# Side-chain changes in a minibinder against a bacterial DUF4410 domain-containing protein

Target, a bacterial DUF4410 domain-containing protein: MRQAPFAAALLLASVGLFAESAGGVRWTAPAGWKAEAPRPMRAATYSITPVAGDQGVAECIVNYFGPGQGGGVEANVERWKGQVLGADGKPAAAKVTNRTVRGVPITVVDASGTYTGMGGPMMAGGAKPVPGYRLLGAIVEGPGGNVFFKLTGPAKTMAAQEKQFEQLLASIQPEK

Starting binder: MTEEEYKKILIEIMREKGYDPDKGEWIELELLIAEAEKLGYTEEEQRKIFKQIFKLNEELVKRKKEEEANQ

Predicted complex (target, then binder):
Amino acid sequence: MRQAPFAAALLLASVGLFAESAGGVRWTAPAGWKAEAPRPMRAATYSITPVAGDQGVAECIVNYFGPGQGGGVEANVERWKGQVLGADGKPAAAKVTNRTVRGVPITVVDASGTYTGMGGPMMAGGAKPVPGYRLLGAIVEGPGGNVFFKLTGPAKTMAAQEKQFEQLLASIQPEK
Amino acid sequence: MTEEEYKKILIEIMREKGYDPDKGEWIELELLIAEAEKLGYTEEEQRKIFKQIFKLNEELVKRKKEEEANQ
Repeated sequence: MRQAPFAAALLLASVGLFAESAGGVRWTAPAGWKAEAPRPMRAATYSITPVAGDQGVAECIVNYFGPGQGGGVEANVERWKGQVLGADGKPAAAKVTNRTVRGVPITVVDASGTYTGMGGPMMAGGAKPVPGYRLLGAIVEGPGGNVFFKLTGPAKTMAAQEKQFEQLLASIQPEK
Repeated sequence: MTEEEYKKILIEIMREKGYDPDKGEWIELELLIAEAEKLGYTEEEQRKIFKQIFKLNEELVKRKKEEEANQ
């Protein structure tokens, strides 16, 4: 059976780091990020062990909704801001930066505060706000559409993960 | 169902779970999908509800820009 690409992919998976792809780009998950089972509309989900003393969930969710789907960069920056509240109860002030990695435009959102993206089934009205969280989001404008990387977690764990987040972004490249 | 009906469903789910999009509060996407499934929507219907979040988000960004231009 002429399955050289299949056999090569199997050999790569057995030897080293796992490359992921969506939207015409590929990336390499940083060491220590544990891949979770696939889910619809998630290109990847990674769990991250919180540093000692931190409590809460640390994870990176990667969404891809298809070519031309998922909304524009500005709208998604605003959506992510709306998941992190400042001291006044309004969307937190966020640092928004732009860069290009191997020709791929990336918008990065950095916001800290009360994260409202966690909800429990027992909460009246839904969401369970979690203070002391940080959101590091990247909107990657791939040749096949936007890919959304959202890293969230408790503040000390997120500080420890800054290097890994930068390594993730630096690994991004077009997939022919 | 119509796109407007799916949008109403999205807004109802968001508000039931404590998210007010007029205040810039947004439901986590996985929670939206889980709530739609619990309410009995099919995978196809869940995708249609899900798509409305992006349309609503674009509308709110436009509204915010218009408010800033009037200040």

All structures and binding outcomes described here were computed, and none was measured.

## 1. F54H and N57W

The changes F54H and N57W were predicted to underperform the incumbent, the best design so far, which here was the starting binder. In the binder's third helix, Phe54 had rested against the target's Phe65, Gly70 and Gly71, while Asn57 had hydrogen-bonded to the backbone of target Ala75. The variant could not be placed reliably on the target. Either the more polar histidine or the bulky tryptophan could have been responsible.

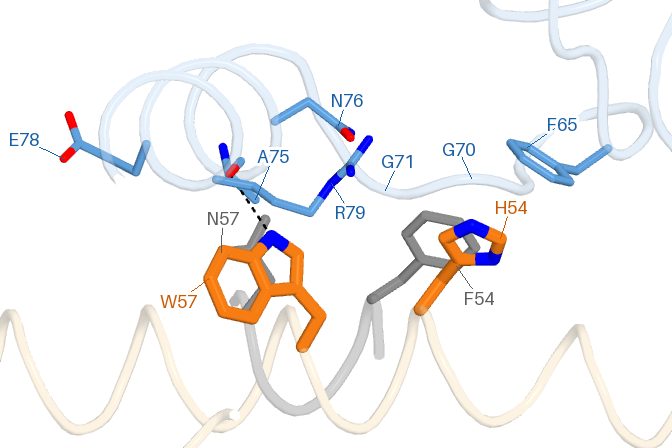
F54H and N57W near target Phe65, Gly70, Gly71 and Ala75, with old side chains in gray, new ones in orange and target residues in blue. In every panel, a dashed line is a polar contact in that particular model; the description keeps to bonds found in a majority of the models.

## 2. F50D and F54W

The affinity of the F50D, F54W variant was estimated to be lower than the incumbent's. Binder Phe50 had lain against target Met41 and Phe65, sharing the latter with binder Phe54, and no dependable binding arrangement emerged once both were replaced. Burying aspartate's charge against nonpolar side chains was probably costly, although tryptophan may also have fitted poorly.

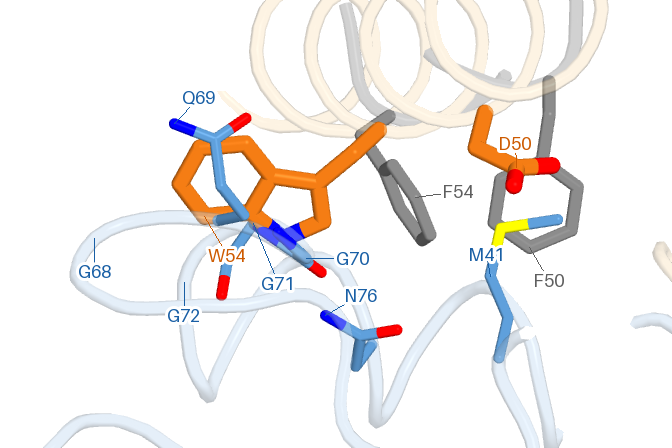
F50D and F54W, overlaid on the earlier design's pose, near target Met41, Gly70 and Gly71.

## 3. E30M

With E30M, the binder was expected to hold the target less tightly. Glu30, in the binder's second helix, had leaned on target Arg42 and formed a salt bridge with it. Methionine offers similar reach without the charge, and the variant's position on the target became uncertain. Because this change came alone, it suggested that the carboxylate mattered.

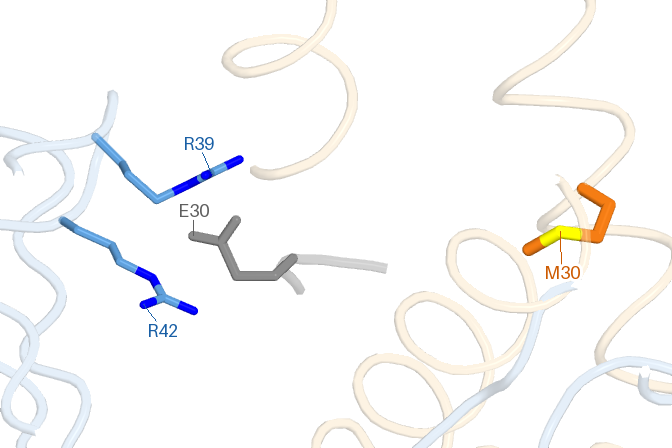
E30M, overlaid on the earlier design's pose, beside target Arg39 and Arg42.

## 4. G24F and E28D

Together, G24F and E28D fell below the incumbent in the predictions. Both sat in a binder loop, where Gly24 had made no consistent target contact and Glu28 had touched target Gly117 and paired with target Lys150. Aspartate keeps the charge but is one carbon shorter, so it may have reached the lysine poorly. Losing a flexible glycine could also have strained the loop, and there was no trustworthy complex to distinguish these explanations.

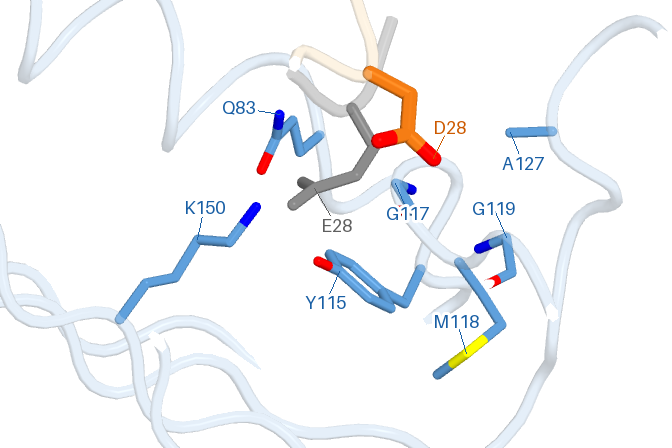
E28D near target Gly117 and Lys150.

## 5. F54I and K64Y

Estimated affinity for the F54I, K64Y variant was lower than for the incumbent. These third-helix changes removed both the binder's aromatic ring beside target Phe65 and the lysine that had formed a salt bridge with target Glu78. No clear binding mode was found. A branched isoleucine may have been a poor substitute for a flat ring, but the lost charge pair was an equally plausible cause.

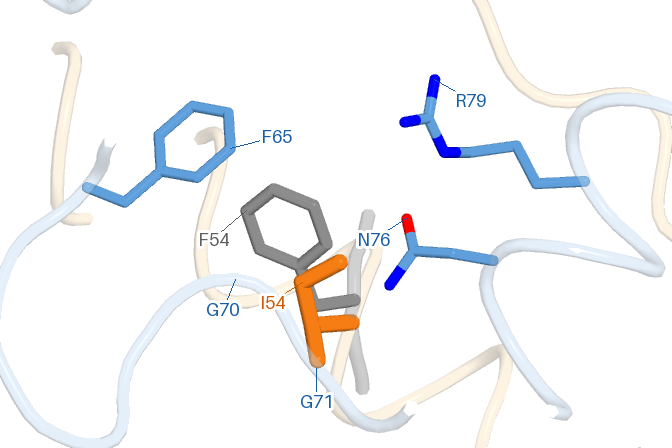
F54I beside target Phe65, Gly70 and Gly71.

## 6. E58L

With E58L, the binder was predicted to bind less avidly. Glu58, in its third helix, had hydrogen-bonded to the backbone of target Gly72 and rested on target Ala75. The variant had no convincing placement. Leucine's side chain cannot accept a hydrogen bond, so the result suggested that this stretch of target backbone needed a polar partner.

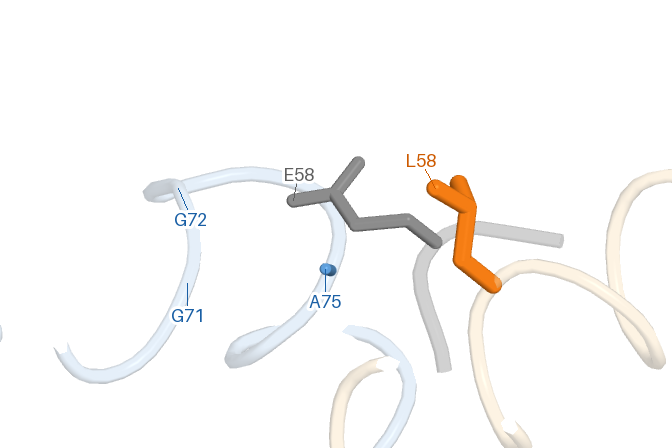
E58L near target Gly71, Gly72 and Ala75.

## 7. K23M and N57E

The pair K23M and N57E roughly matched the incumbent in the predictions and was not kept. Binder loop position 23 had no lasting target contact as either lysine or methionine. At binder position 57, glutamate exchanged asparagine's hydrogen bond and packing with target Ala75 for a salt bridge to target Arg79. Gain and loss may simply have balanced.

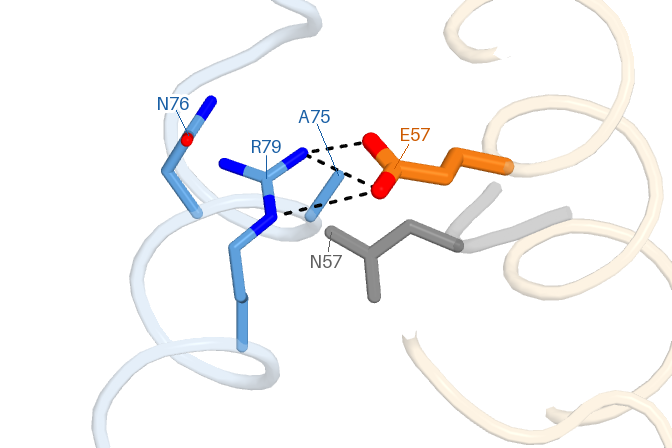
N57E beside target Ala75, Asn76 and Arg79.

## 8. I53Y

The I53Y variant's affinity was estimated to be far higher than the incumbent's, and it became the new incumbent. Ile53, in the binder's third helix, had not engaged the target consistently, whereas tyrosine lay against target Arg79. Binder Asn57 also gained contact with that arginine, while binder Val61 lost touch with target Glu74.

An aromatic ring offers a broad surface for arginine's flat guanidinium group and aliphatic stem, which probably explained the benefit. As the only change, I53Y could be credited with the gain.

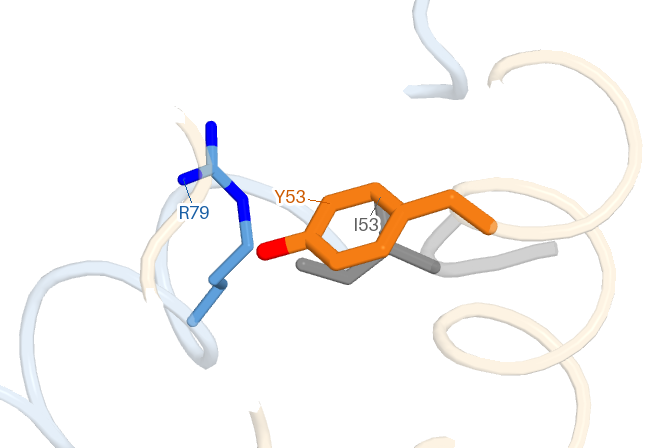
I53Y beside target Arg79.

## 9. V61L

With V61L, the binder was expected to bind much as before, so valine stayed. At this third-helix position, valine had touched target Ala75 and Glu78, whereas leucine touched target Glu74 and Ala75. A hydrogen bond that the incumbent made between binder Glu30 and target Asn63 also disappeared. The larger nonpolar side chain seemed to relocate the packing without improving it.

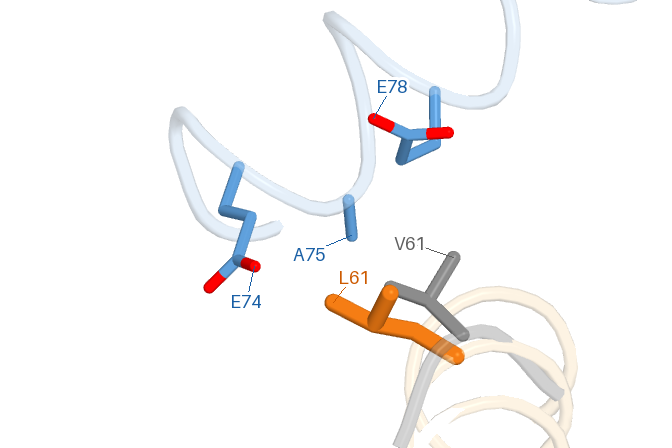
V61L near target Glu74, Ala75 and Glu78.

## 10. W26L and A34E

The changes W26L and A34E were predicted to outperform the incumbent by a wide margin, and both were carried forward. In the binder's loop, Leu26 rested on target Arg79 as tryptophan had. In its second helix, Ala34 had only grazed target Arg39, whereas Glu34 reached target Gly120, lying against it and hydrogen-bonding to its backbone. Glycine leaves its backbone accessible to polar side chains, making this an appealing explanation, but neither change was tested alone.

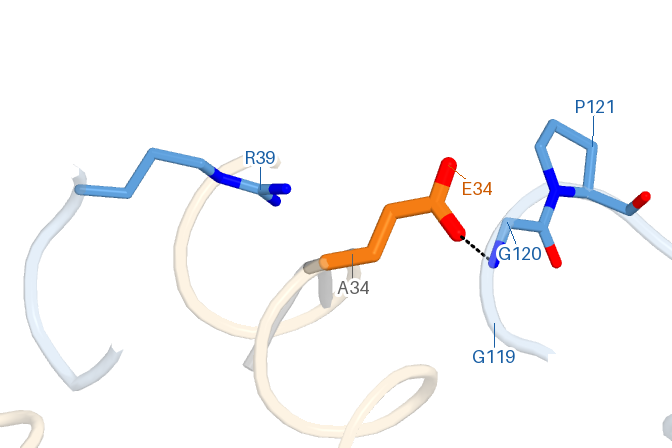
A34E near target Arg39, Gly119, Gly120 and Pro121.

## 11. E34D and F50V

The E34D, F50V variant had a higher estimated affinity than the incumbent and replaced it. Binder Asp34 gave up target Gly120 for a salt bridge with target Arg39, and binder Val50 kept the nonpolar contacts with target Met41 and Phe65.

Contacts seen in the starting design also returned: binder Glu28 paired with target Lys150, and binder Glu30 leaned on target Arg42. Meanwhile, the binder lost Gln46's packing with target Met41, Arg47's hydrogen bond to the backbone of target Phe65, and Phe54's contact with target Gly71. The smaller side chains may have let the interface settle differently, though their separate contributions were unresolved.

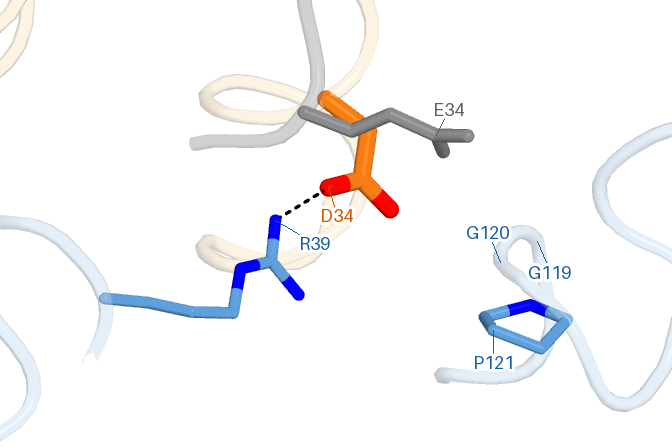
E34D near target Arg39 and Gly120.

## 12. L31Y and K65Q

With L31Y and K65Q, predicted binding stayed about the same, and neither change was retained. Leu31, in the binder's second helix, had only brushed target Gly119, while tyrosine settled against target Gly119 and Gly120. In the third helix, Gln65 replaced lysine's salt bridge to target Glu74 with a hydrogen bond, and binder Val61 lost contact with target Ala75. Added packing in one region may have offset losses in the other.

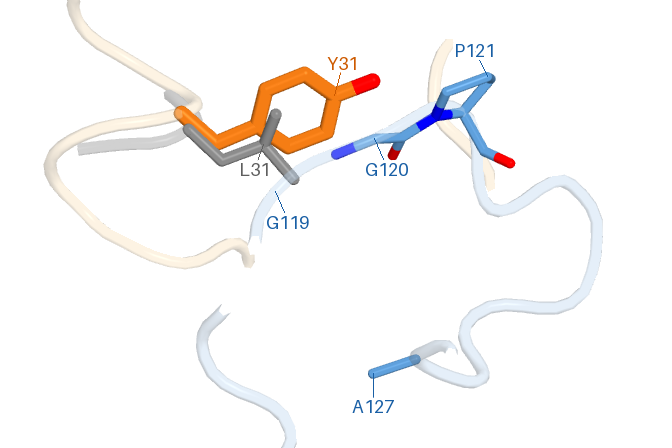
L31Y beside target Gly119 and Gly120.

## 13. L26Y and R47L

The combination of L26Y and R47L was computed to underperform the incumbent. Tyr26 in the binder's loop touched target Glu78 as well as Arg79, and Leu47 in its third helix met target Met41 as arginine had. Binder Val61 gained contact with target Glu74, while binder Asn57 lost its packing against target Arg79. These contacts did not clearly explain the decline.

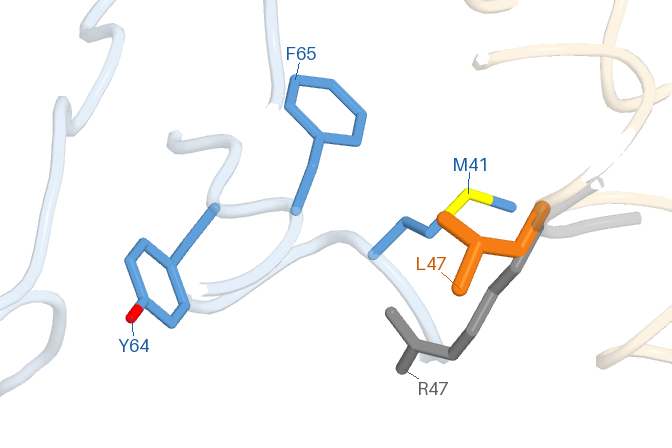
R47L near target Met41, Tyr64 and Phe65.

## 14. N57E and V61E

The affinity of the N57E, V61E variant was estimated to be far below the incumbent's. Binder Glu57 formed a salt bridge with target Arg79 in place of the backbone bond to target Ala75, and binder Glu61 lost valine's hold on target Ala75 and Glu78. The whole binder shifted, losing Leu26's packing with target Arg79, Glu28's salt bridge to target Lys150 and Glu30's packing with target Arg42.

Repulsion between binder Glu61 and the target's Glu74 and Glu78 was a plausible cause. However, N57E had appeared tolerable only before binder Tyr53 arrived, so it could also have contributed.

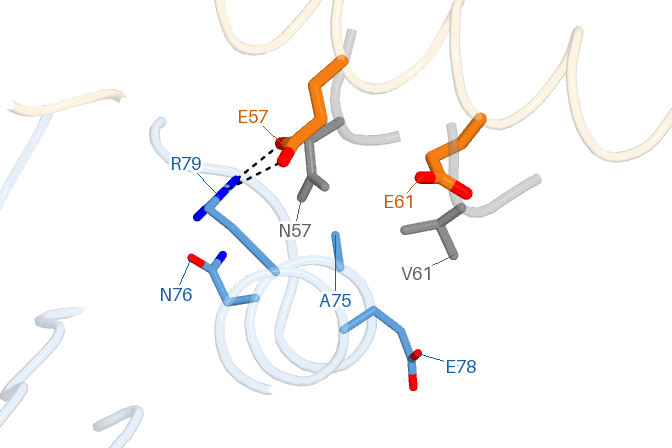
N57E and V61E near target Ala75, Glu78 and Arg79.

## 15. D34E and Y53Q

With D34E and Y53Q, the binder was expected to bind far less tightly. Binder Asp34 had paired with target Arg39 and binder Tyr53 had covered target Arg79, but the variant yielded no reliable complex. Glutamate at position 34 had served in an earlier incumbent, while introducing Tyr53 alone had brought a large gain, so losing the ring was the likelier main cause.

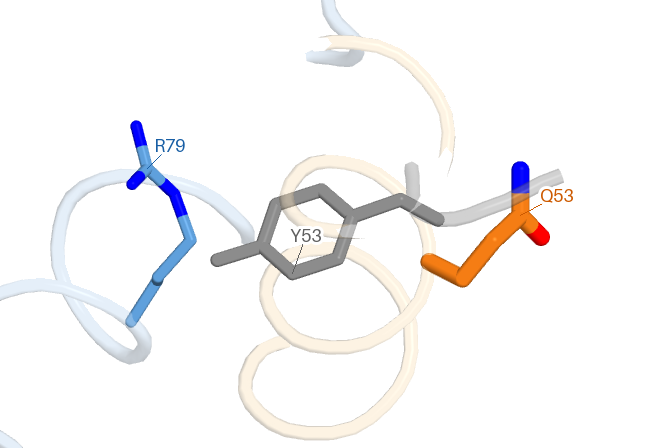
Y53Q, overlaid on the earlier design's pose, beside target Arg79.

## 16. N57E and E58L

Together, N57E and E58L were predicted to fall far short of the incumbent. Binder Glu57 lay against target Arg79 and formed a salt bridge with it, but lacked the backbone bond to target Ala75. Binder Leu58 kept neither of glutamate's contacts, with target Gly72 and Ala75. Binder Leu26 also parted from target Arg79, and binder Val61 from target Ala75 and Glu78. Since E58L had been unfavorable alone, the salt bridge probably could not compensate for the lost backbone hydrogen bonds.

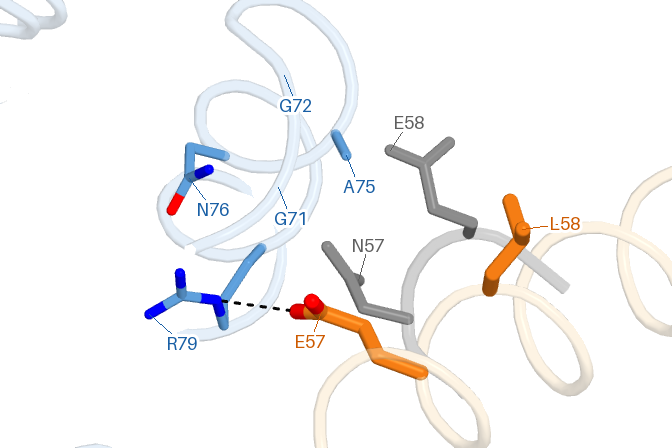
N57E and E58L near target Gly72, Ala75 and Arg79.

## The final design and the target's preferences

The best design overall came from trial 11. It carried W26L, A34D, F50V and I53Y, ranked far above the starting binder in the predictions, and had a confidently modelled interface.

Final binder: MTEEEYKKILIEIMREKGYDPDKGELIELELLIDEAEKLGYTEEEQRKIVKQYFKLNEELVKRKKEEEANQ

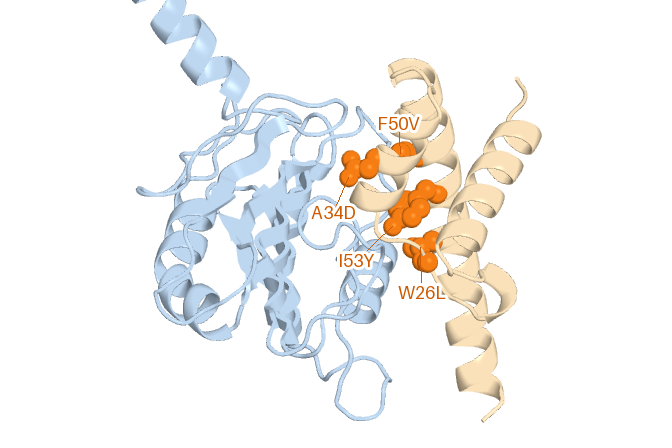
The whole final complex, with the target in pale blue, the binder in pale orange and side chains that differ from the start as orange spheres.

The predictions favored a binder that surrounded target Arg79, with an aromatic Tyr53 supported by Leu26, Phe54 and Asn57. Target Met41 and Phe65 suited nonpolar partners at binder positions 29, 33, 50 and 54, with valine sufficient at 50. Complementary charges completed the interface: binder Glu28 met target Lys150, binder Glu30 met target Arg42, and binder Asp34 and Glu37 met target Arg39, while binder Lys64 and Lys65 faced target Glu78 and Glu74, respectively.

The predictions also favored keeping binder Asn57 and Glu58 as hydrogen-bond partners for the target backbone, and a nonpolar residue at 61. They argued most directly against nonpolar replacements for binder Glu30 or Glu58. Less directly, because those changes came in pairs, they argued against acidic residues at binder positions 50 and 61, shortening Glu28, and replacing Tyr53 or Phe54.